The target is a bacterial cupin type-2 domain-containing protein.

Target sequence: MAMRLCVVADGWGIISLADKLAQFQDHWNPRIVAHYNGNEVRLAKVQGDFTWHAHAETDELFLVLSGELGIEFRDGVRRLKPGELVVVPKGTEHRPFAEGECHILIMDREGEPNTGVNPSALTRESLETI

Starting minibinder sequence: VSERKLELLKNLIQIMRAAAKYAERSYGERARLYLTVVKLNAEDLAEKLSGSPRAVSVLNKIVEAVEGYTDKSIVPKLRELIDEAEEIYRELAQ

Predicted complex (target, then binder):
């Protein structure tokens, strides 16, 4: 089987998040667009409710690019508008949701499942790099 | 019952299986995190499936088990509740 080279930039060029977001339409299926210090920069489109999960050993960053993201925690809901971010500390249970379609940038440790300690039908076995 | 709610219930069953396996090996902070995730999803689903009293009853039993057990003796109880949750899934998927 011939090895297929990935031509998606994994170097230090400029990445357009808008161009990357235009490449997919499905929800709750993050794409890897860059790597940074052992972390993955991921993009996702989201709408509806996700499942409760937690990342036992790593923090998780959410940044809203468009729309509004809600994140339910055990102590309440935090809502993010475009340009806002939150860092969810390791071991913190949370449940993201969005009433309308929301576009987010996520930063997770390289190889961390999108559902953390939650092995589920919503867990992607591997995330696509674009 | 919506396709999304069925997906969430299938997800809960998968978490419960993982929680049982992990707790059987070692009942520590990692196992308790899995069990907390089970409880939170069971509570969420009990609200979403409030139109099905049998589903709510099973989901409440799951919450009560996580709250009531403090060691790996929860594992046989989880396995029993997994069977009950699978039966609910089949009923709702009809």
């Amino acid at each position: 089987m011939a090895m297929r080279l990935c031509v998606v930039a994994d170097g230090w060029g400029i990445i357009s998040l808008a161009d990357k977001l235009a490449q997919f339409q499905d929800h709750w299926n993050p794409r890897i667009v860059a790597h940074y210090n052992g972390n993955e920069v991921r993009l996702a489109k989201v709408q509806g409710d996700f499942t409760w999960h937690a990342h036992a050993e790593t923090d998780e960053l959410f940044l809203v690019l468009s729309g509004e993201l809600g994140i339910e925690f055990r102590d309440g809901v935090r809502r993010l508008k475009p340009g806002e971010l939150v860092v969810v500390p390791k071991g913190t249970e949370h449940r993201p949701f969005a009433e309308g379609e929301c576009h987010i940038l996520i930063m997770d440790r390289e190889g961390e499942p999108n559902t953390g300690v939650n092995p589920s039908a919503l867990t992607r076995e591997s995330l696509e790099t674009i | 019952v919506s396709e999304r709610k069925l997906e969430l219930l299938k997800n809960l069953i998968q978490i419960m299986r993982a929680a049982a396996k992990y707790a059987e090996r070692s009942y520590g902070e990692r196992a308790r995190l899995y069990l907390t995730v089970v409880k939170l999803n069971a509570e969420d689903l009990a609200e979403k499936l409030s139109g099905s009293p049998r589903a709510v009853s099973v989901l409440n039993k799951i919450v009560e088990a996580v709250e009531g057990y403090t060691d790996k003796s929860i594992v046989p109880k989880l396995r029993e509740l997994i069977d009950e949750a699978e039966e609910i899934y089949r009923e709702l998927a009809q």

All structures here are computed, so every effect on binding is a prediction rather than a measurement.

Q: What does the replacement p.Asn11Pro do in the binder's first helix?

A: The mutant is predicted to bind much more weakly than the starting design. Binder Asn11 hydrogen-bonds to target Thr51, Asn118 and Ser120, whereas the mutant cannot be placed reliably. Proline lacks the side-chain amide for those bonds and probably distorts the helix too.

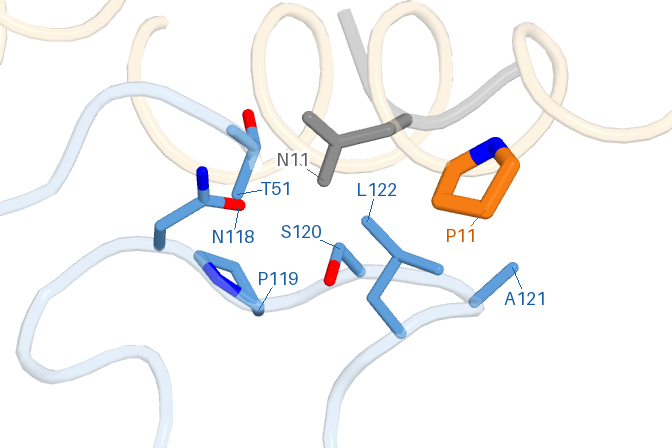
The p.Asn11Pro mutant is overlaid on the earlier pose, with the old side chain gray, the new one orange and target residues, including Thr51, Asn118 and Ser120, blue. The close-ups each come from a single predicted structure, whose polar contacts are dashed; the text follows the consensus of the predictions, so the two can differ.

Q: How does the starting design respond to p.Ile15Val in its first helix and p.Leu40Ile in its second?

A: Predicted binding is far weaker. Originally, binder Ile15 rests against target Asn118, and binder Leu40 against target Trp52, Arg74 and Glu93. No dependable complex emerges for the mutant, suggesting that side-chain shape matters at one or both positions.

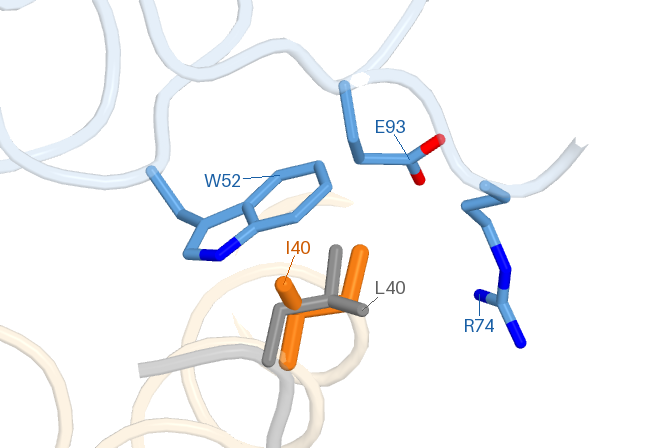
Replacement p.Leu40Ile appears with target Trp52, Arg74 and Glu93.

Q: What about p.Ile15Thr together with p.Leu33Trp?

A: This pair is expected to bind much more weakly than the starting design. Binder Leu33, in the second helix, nestles among target Ala54, Ala56, Glu93 and Val117. Tryptophan may crowd them, or threonine may fit poorly beside target Asn118, but the mutant's placement is too uncertain to tell.

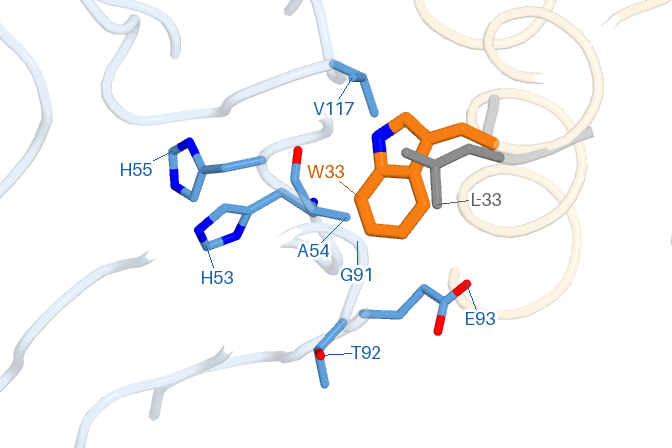
Overlaid on the earlier pose, p.Leu33Trp is shown with target Ala54, Glu93 and Val117.

Q: What follows from p.Glu7Arg and p.Ala18Leu, both in the first helix?

A: Much weaker binding is predicted, so the starting design stays. Binder Glu7 only grazes target Leu122, while binder Ala18 lies against target Pro119. The mutant has no trustworthy bound arrangement, and the effects of charge reversal and added bulk cannot be separated.

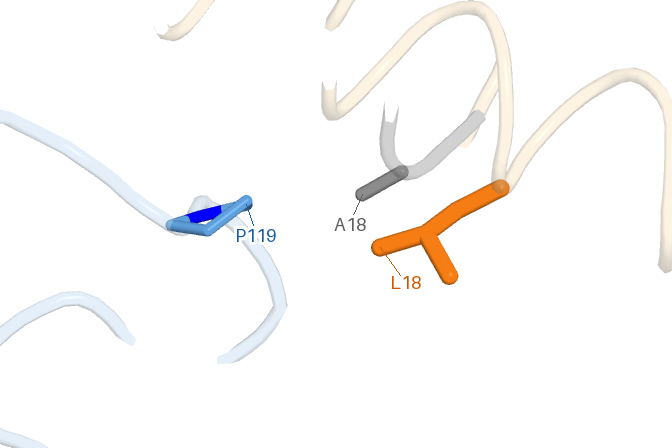
Replacement p.Ala18Leu is drawn beside target Pro119.

Q: How does p.Leu8Phe, in the first helix, fare?

A: The mutant is predicted to bind more tightly and becomes the best design so far. Binder Leu8 hardly reaches target Thr51 and Leu122, whereas phenylalanine settles against target Asp49, Phe50 and Leu122. The larger ring plausibly fills space that leucine leaves open.

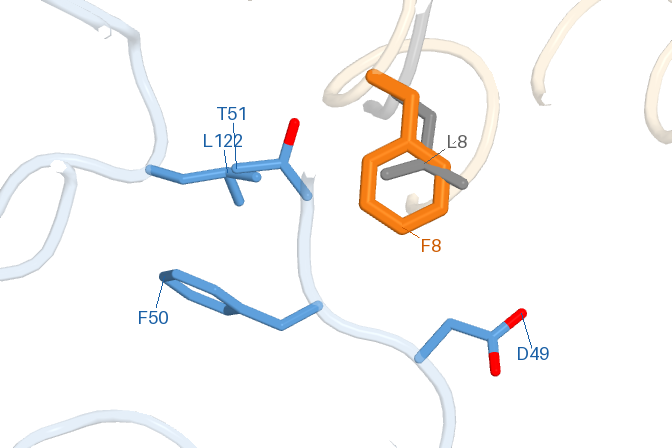
Target Asp49, Phe50, Thr51 and Leu122 accompany p.Leu8Phe.

Q: With binder Phe8 carried forward, what does p.Leu40Ala do?

A: It makes predicted binding far weaker. Alanine is probably too short to cover target Trp52, Arg74 and Glu93 as leucine does, and the binder no longer finds a well-defined position.

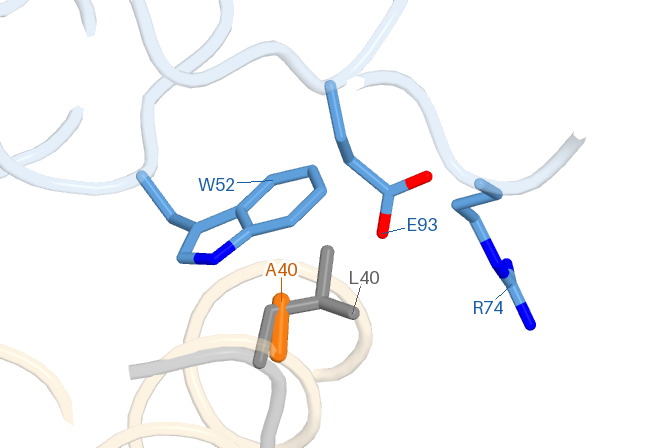
Replacement p.Leu40Ala is shown near target Trp52, Arg74 and Glu93.

Q: What is the effect of p.Tyr34Met in the second helix?

A: Tighter binding is predicted, and Met34 joins Phe8 in the best design so far. Tyrosine contacts target Val117, while methionine also reaches target Asn118, as binder Val37 now does. The flexible side chain may fit this loop better, outweighing the loss of binder Asn11's hydrogen bond to target Thr51 and binder Arg30's salt bridge to target Glu57.

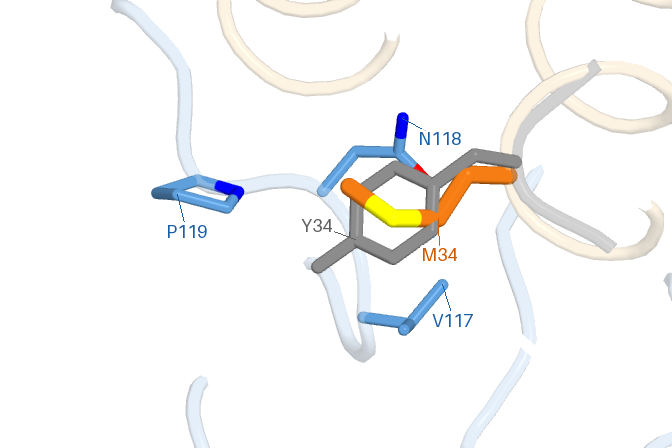
Replacement p.Tyr34Met appears beside target Val117, Asn118 and Pro119.

Q: How does this updated design take p.Leu40His?

A: The mutant is predicted to bind much more weakly. Histidine keeps leucine's contacts with target Trp52, Arg74 and Glu93 and even hydrogen-bonds to the glutamate, so the contacts do not explain the result. Burying a polar ring may cost more than that bond returns.

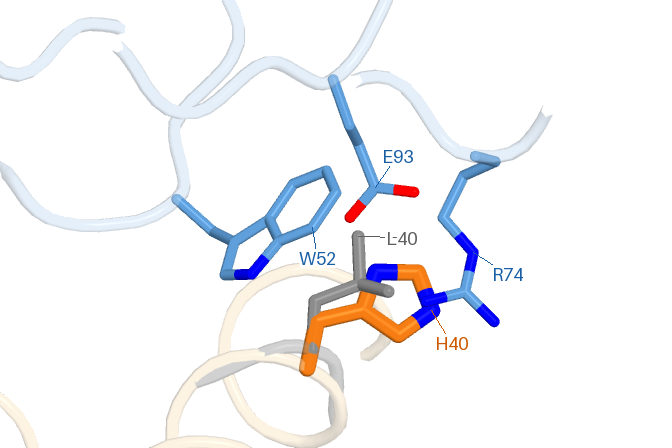
Target Trp52, Arg74 and Glu93 are drawn around p.Leu40His.

Q: Does p.Leu33Met make a difference?

A: Predicted binding is about the same, and the binder keeps Leu33. Methionine preserves contact with target Ala54, Ala56, Gly91 and Val117 while giving up target Glu93. Either nonpolar side chain seems to suit this patch.

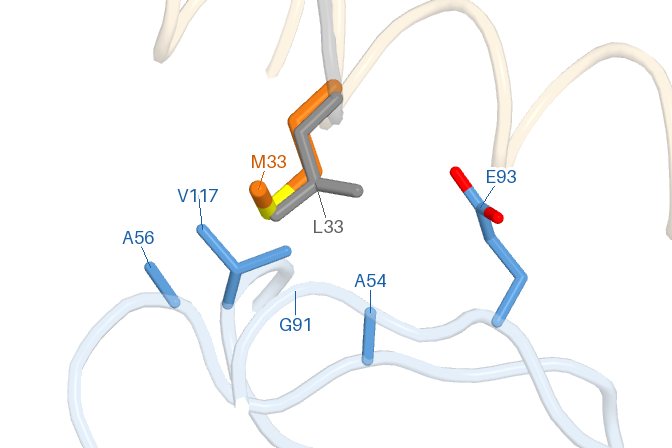
Replacement p.Leu33Met is shown among target Ala54, Ala56, Gly91, Glu93 and Val117.

Q: What happens with p.Gln14Val in the first helix?

A: The mutant is expected to bind about as tightly as the best design so far and is not adopted. Valine leans on target Ser120 just as glutamine does, and binder Ile15 now touches it too. The amide appears dispensable here.

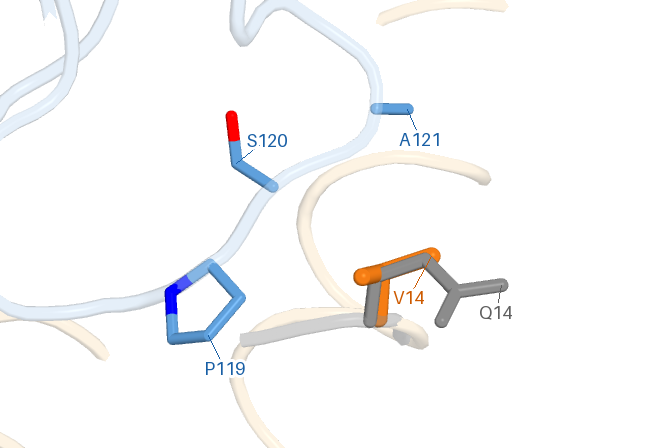
Replacement p.Gln14Val appears with target Pro119, Ser120 and Ala121.

Q: What comes of combining p.Ile15Ala with p.Met34Tyr?

A: Binding is predicted to be far weaker. Binder Ile15 contacts target Asn118 and hydrogen-bonds to it through its own backbone, but alanine merely brushes target Asn118 and Pro119. The restored tyrosine keeps target Val117 and misses Asn118. Both replacements may therefore loosen the hold on the same loop.

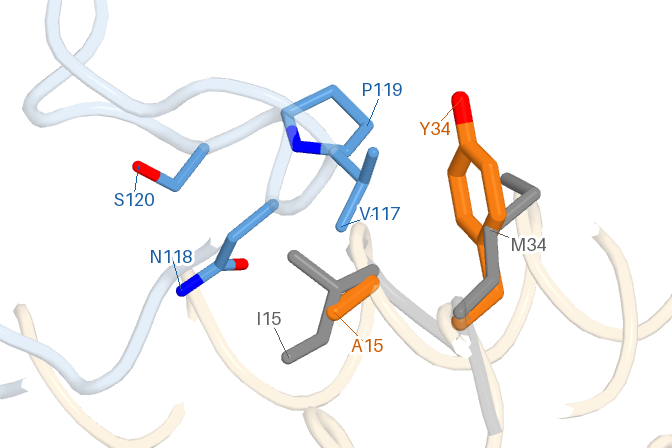
Replacements p.Ile15Ala and p.Met34Tyr are drawn with target Val117, Asn118, Pro119 and Ser120.

Q: And p.Asn11Tyr with p.Val37Arg?

A: This mutant is predicted to bind much more weakly than the best design so far. There, binder Asn11 hydrogen-bonds to target Ser120, and binder Val37, in the second helix, meets target His53 and Asn118. Either larger side chain might crowd the interface, though no reliable structure shows how.

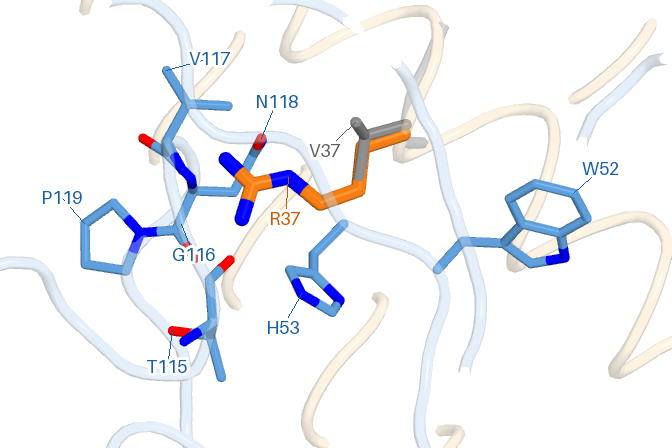
Overlaid on the earlier pose, p.Val37Arg appears with target Trp52, His53, Val117 and Asn118.

Q: What does p.Ile15Ser do by itself?

A: The mutant is predicted to bind more weakly and is set aside. Serine hydrogen-bonds to target Asn118 and the backbone of target Pro119, but isoleucine's packing disappears, and binder Glu7 and Phe8 lose touch with target Leu122. The new bonds apparently do not cover those losses.

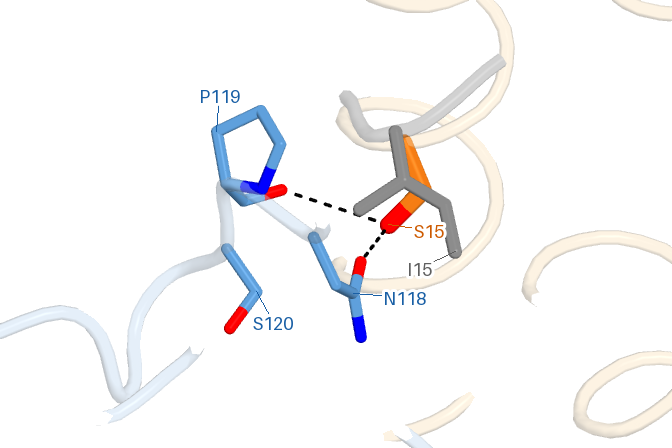
Target Asn118, Pro119 and Ser120 are shown with p.Ile15Ser.

Q: What if p.Asn11Ser and p.Ile15Ser come together?

A: The pair is predicted to bind much more tightly, and both serines enter the best design so far. Binder Ser11 hydrogen-bonds to the backbone of target Leu122, replacing asparagine's bond to target Ser120. Binder Ser15 both touches and hydrogen-bonds to target Asn118, which also gains a bond from the backbone of binder Met34. Since p.Ile15Ser alone is unfavorable, its effect depends on the residue one helical turn away. Perhaps two small side chains let the target loop settle closer.

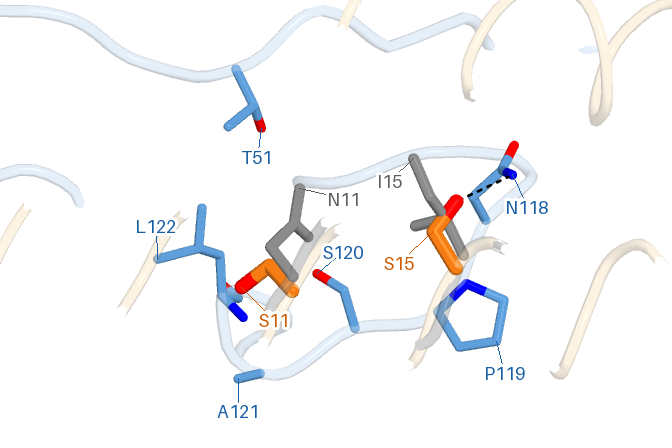
Replacements p.Asn11Ser and p.Ile15Ser appear with target Thr51 and Asn118 through Leu122.

Q: From there, what do p.Ser11Leu and p.Lys39Gln bring?

A: They bring far weaker predicted binding. Glutamine, in the second helix, removes a positive charge near target Arg74 but makes no lasting contact. Leucine touches target Ser120, Ala121 and Leu122 without serine's hydrogen bond, while binder Glu7, Phe8 and Lys10 lose contacts with that loop. Leucine's bulk may displace it, although neither replacement is tested alone.

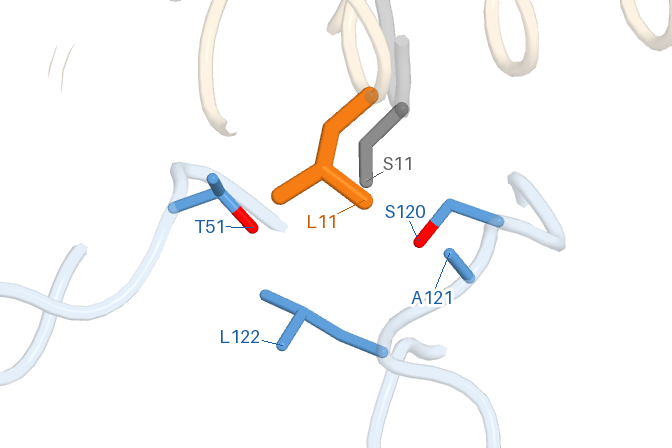
Replacement p.Ser11Leu is drawn with target Thr51, Ser120, Ala121 and Leu122.

Q: How do p.Gln14Ile and p.Val37Thr compare with the best design so far?

A: Predicted binding is essentially unchanged, and neither is kept. Isoleucine adds contact with target Pro119 but lacks glutamine's bond to the backbone of target Ala121. Threonine retains target His53 and trades Asn118 for Trp52. Binder Ser11 shifts from target Leu122 to Ser120, and binder Ser15 bonds to target Pro119 instead of Asn118, suggesting that the loop has another comparable fit.

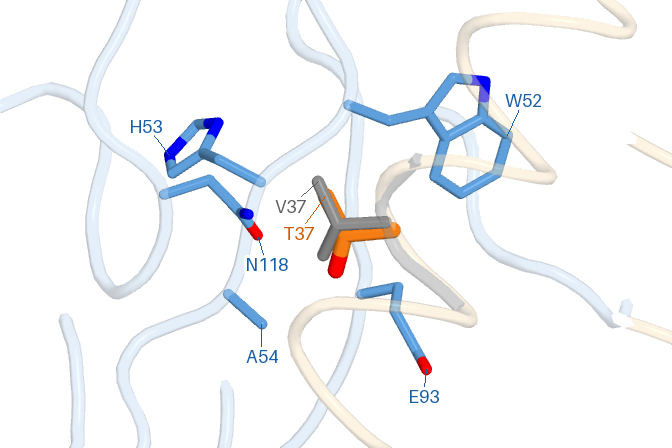
Replacement p.Val37Thr is shown near target Trp52, His53 and Asn118.

Q: What is the result of p.Ser15Ala?

A: The mutant is expected to bind more weakly, so serine stays. Alanine still touches target Asn118 but loses the hydrogen bond. Because only a hydroxyl is removed, that group probably contributes something beyond serine's small size.

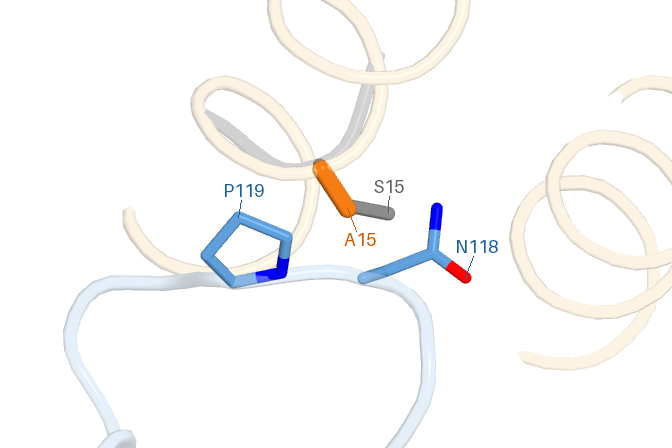
Target Asn118 and Pro119 accompany p.Ser15Ala.

Q: What happens when p.Gln14Met is paired with p.Leu33His?

A: Weaker binding is predicted. Methionine lies along target Pro119, Ser120 and Ala121 without glutamine's hydrogen bond. Histidine bonds to target Glu93 and the backbone of target Gly91 but leaves target Ala56 and Val117, and binder Met34 also loses that valine. As binder position 14 tolerates other nonpolar residues, histidine is the likelier cause, though this pair cannot establish it.

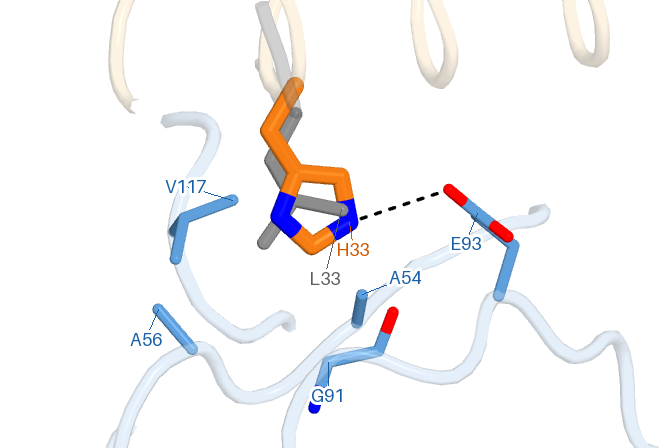
Replacement p.Leu33His appears among target Ala54, Ala56, Gly91, Glu93 and Val117.

Q: How does p.Gln14Ile fare alongside p.Val37Asn?

A: The mutant is predicted to bind about as tightly as the best design so far, which is retained. Isoleucine again exchanges the bond to target Ala121 for contact with target Pro119. Asparagine keeps valine's partners, adds target Trp52 and Glu93, and bonds to the backbone of target His53. Those gains may be offset as binder Phe8 and Ser11 part from target Leu122.

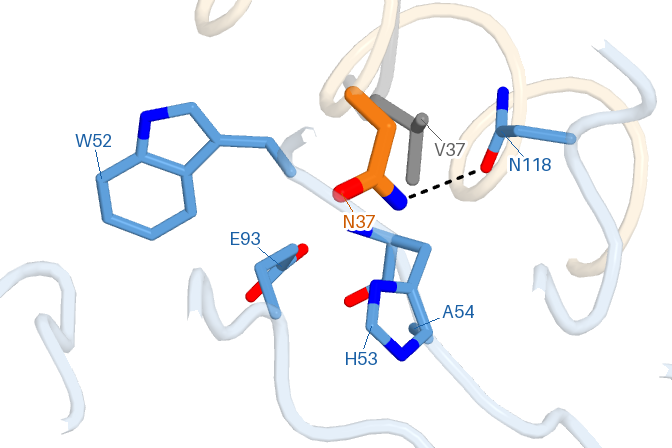
Replacement p.Val37Asn is drawn with target Trp52, His53, Glu93 and Asn118.

The best design overall carries p.Leu8Phe, p.Asn11Ser, p.Ile15Ser and p.Tyr34Met. Its interface is modeled with confidence, and it is predicted to bind much more tightly than the starting design.

Final sequence: VSERKLEFLKSLIQSMRAAAKYAERSYGERARLMLTVVKLNAEDLAEKLSGSPRAVSVLNKIVEAVEGYTDKSIVPKLRELIDEAEEIYRELAQ

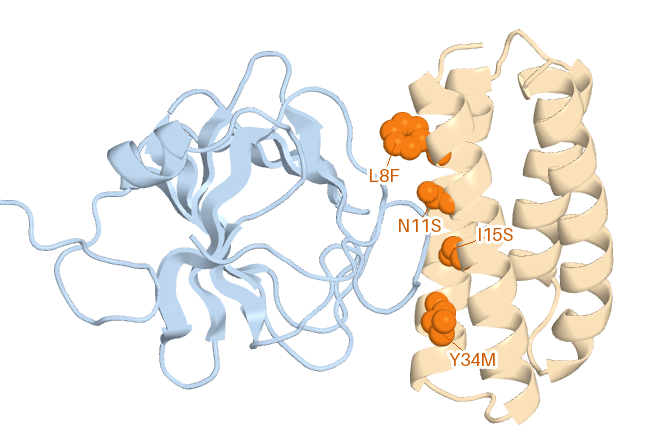
The whole final complex shows the target in pale blue and the binder in pale orange, with side chains that differ from the start as orange spheres.

Against this target, the predictions favor a close fit to the loop from Val117 to Leu122. On the binder's first helix, that means small hydrogen-bonding serines at positions 11 and 15 together, plus phenylalanine at 8 to span target Asp49, Thr51 and Leu122. On the second, they favor flexible methionine at 34 beside target Val117 and Asn118, leucine or methionine at 33 by target Ala54 and Ala56, and leucine at 40 against target Trp52, Arg74 and Glu93. Binder positions 14 and 37 accept several modestly sized side chains, polar or not.

The predictions argue against proline at binder position 11, alanine or histidine at 40, alanine at 15, and shrinking 15 while asparagine remains at 11. Bulky residues at 11, 18 and 37, and rings at 33, also look risky, though they appear only in paired replacements. An added hydrogen bond alone does not ensure tighter predicted binding, and seems most useful when the surrounding packing is preserved.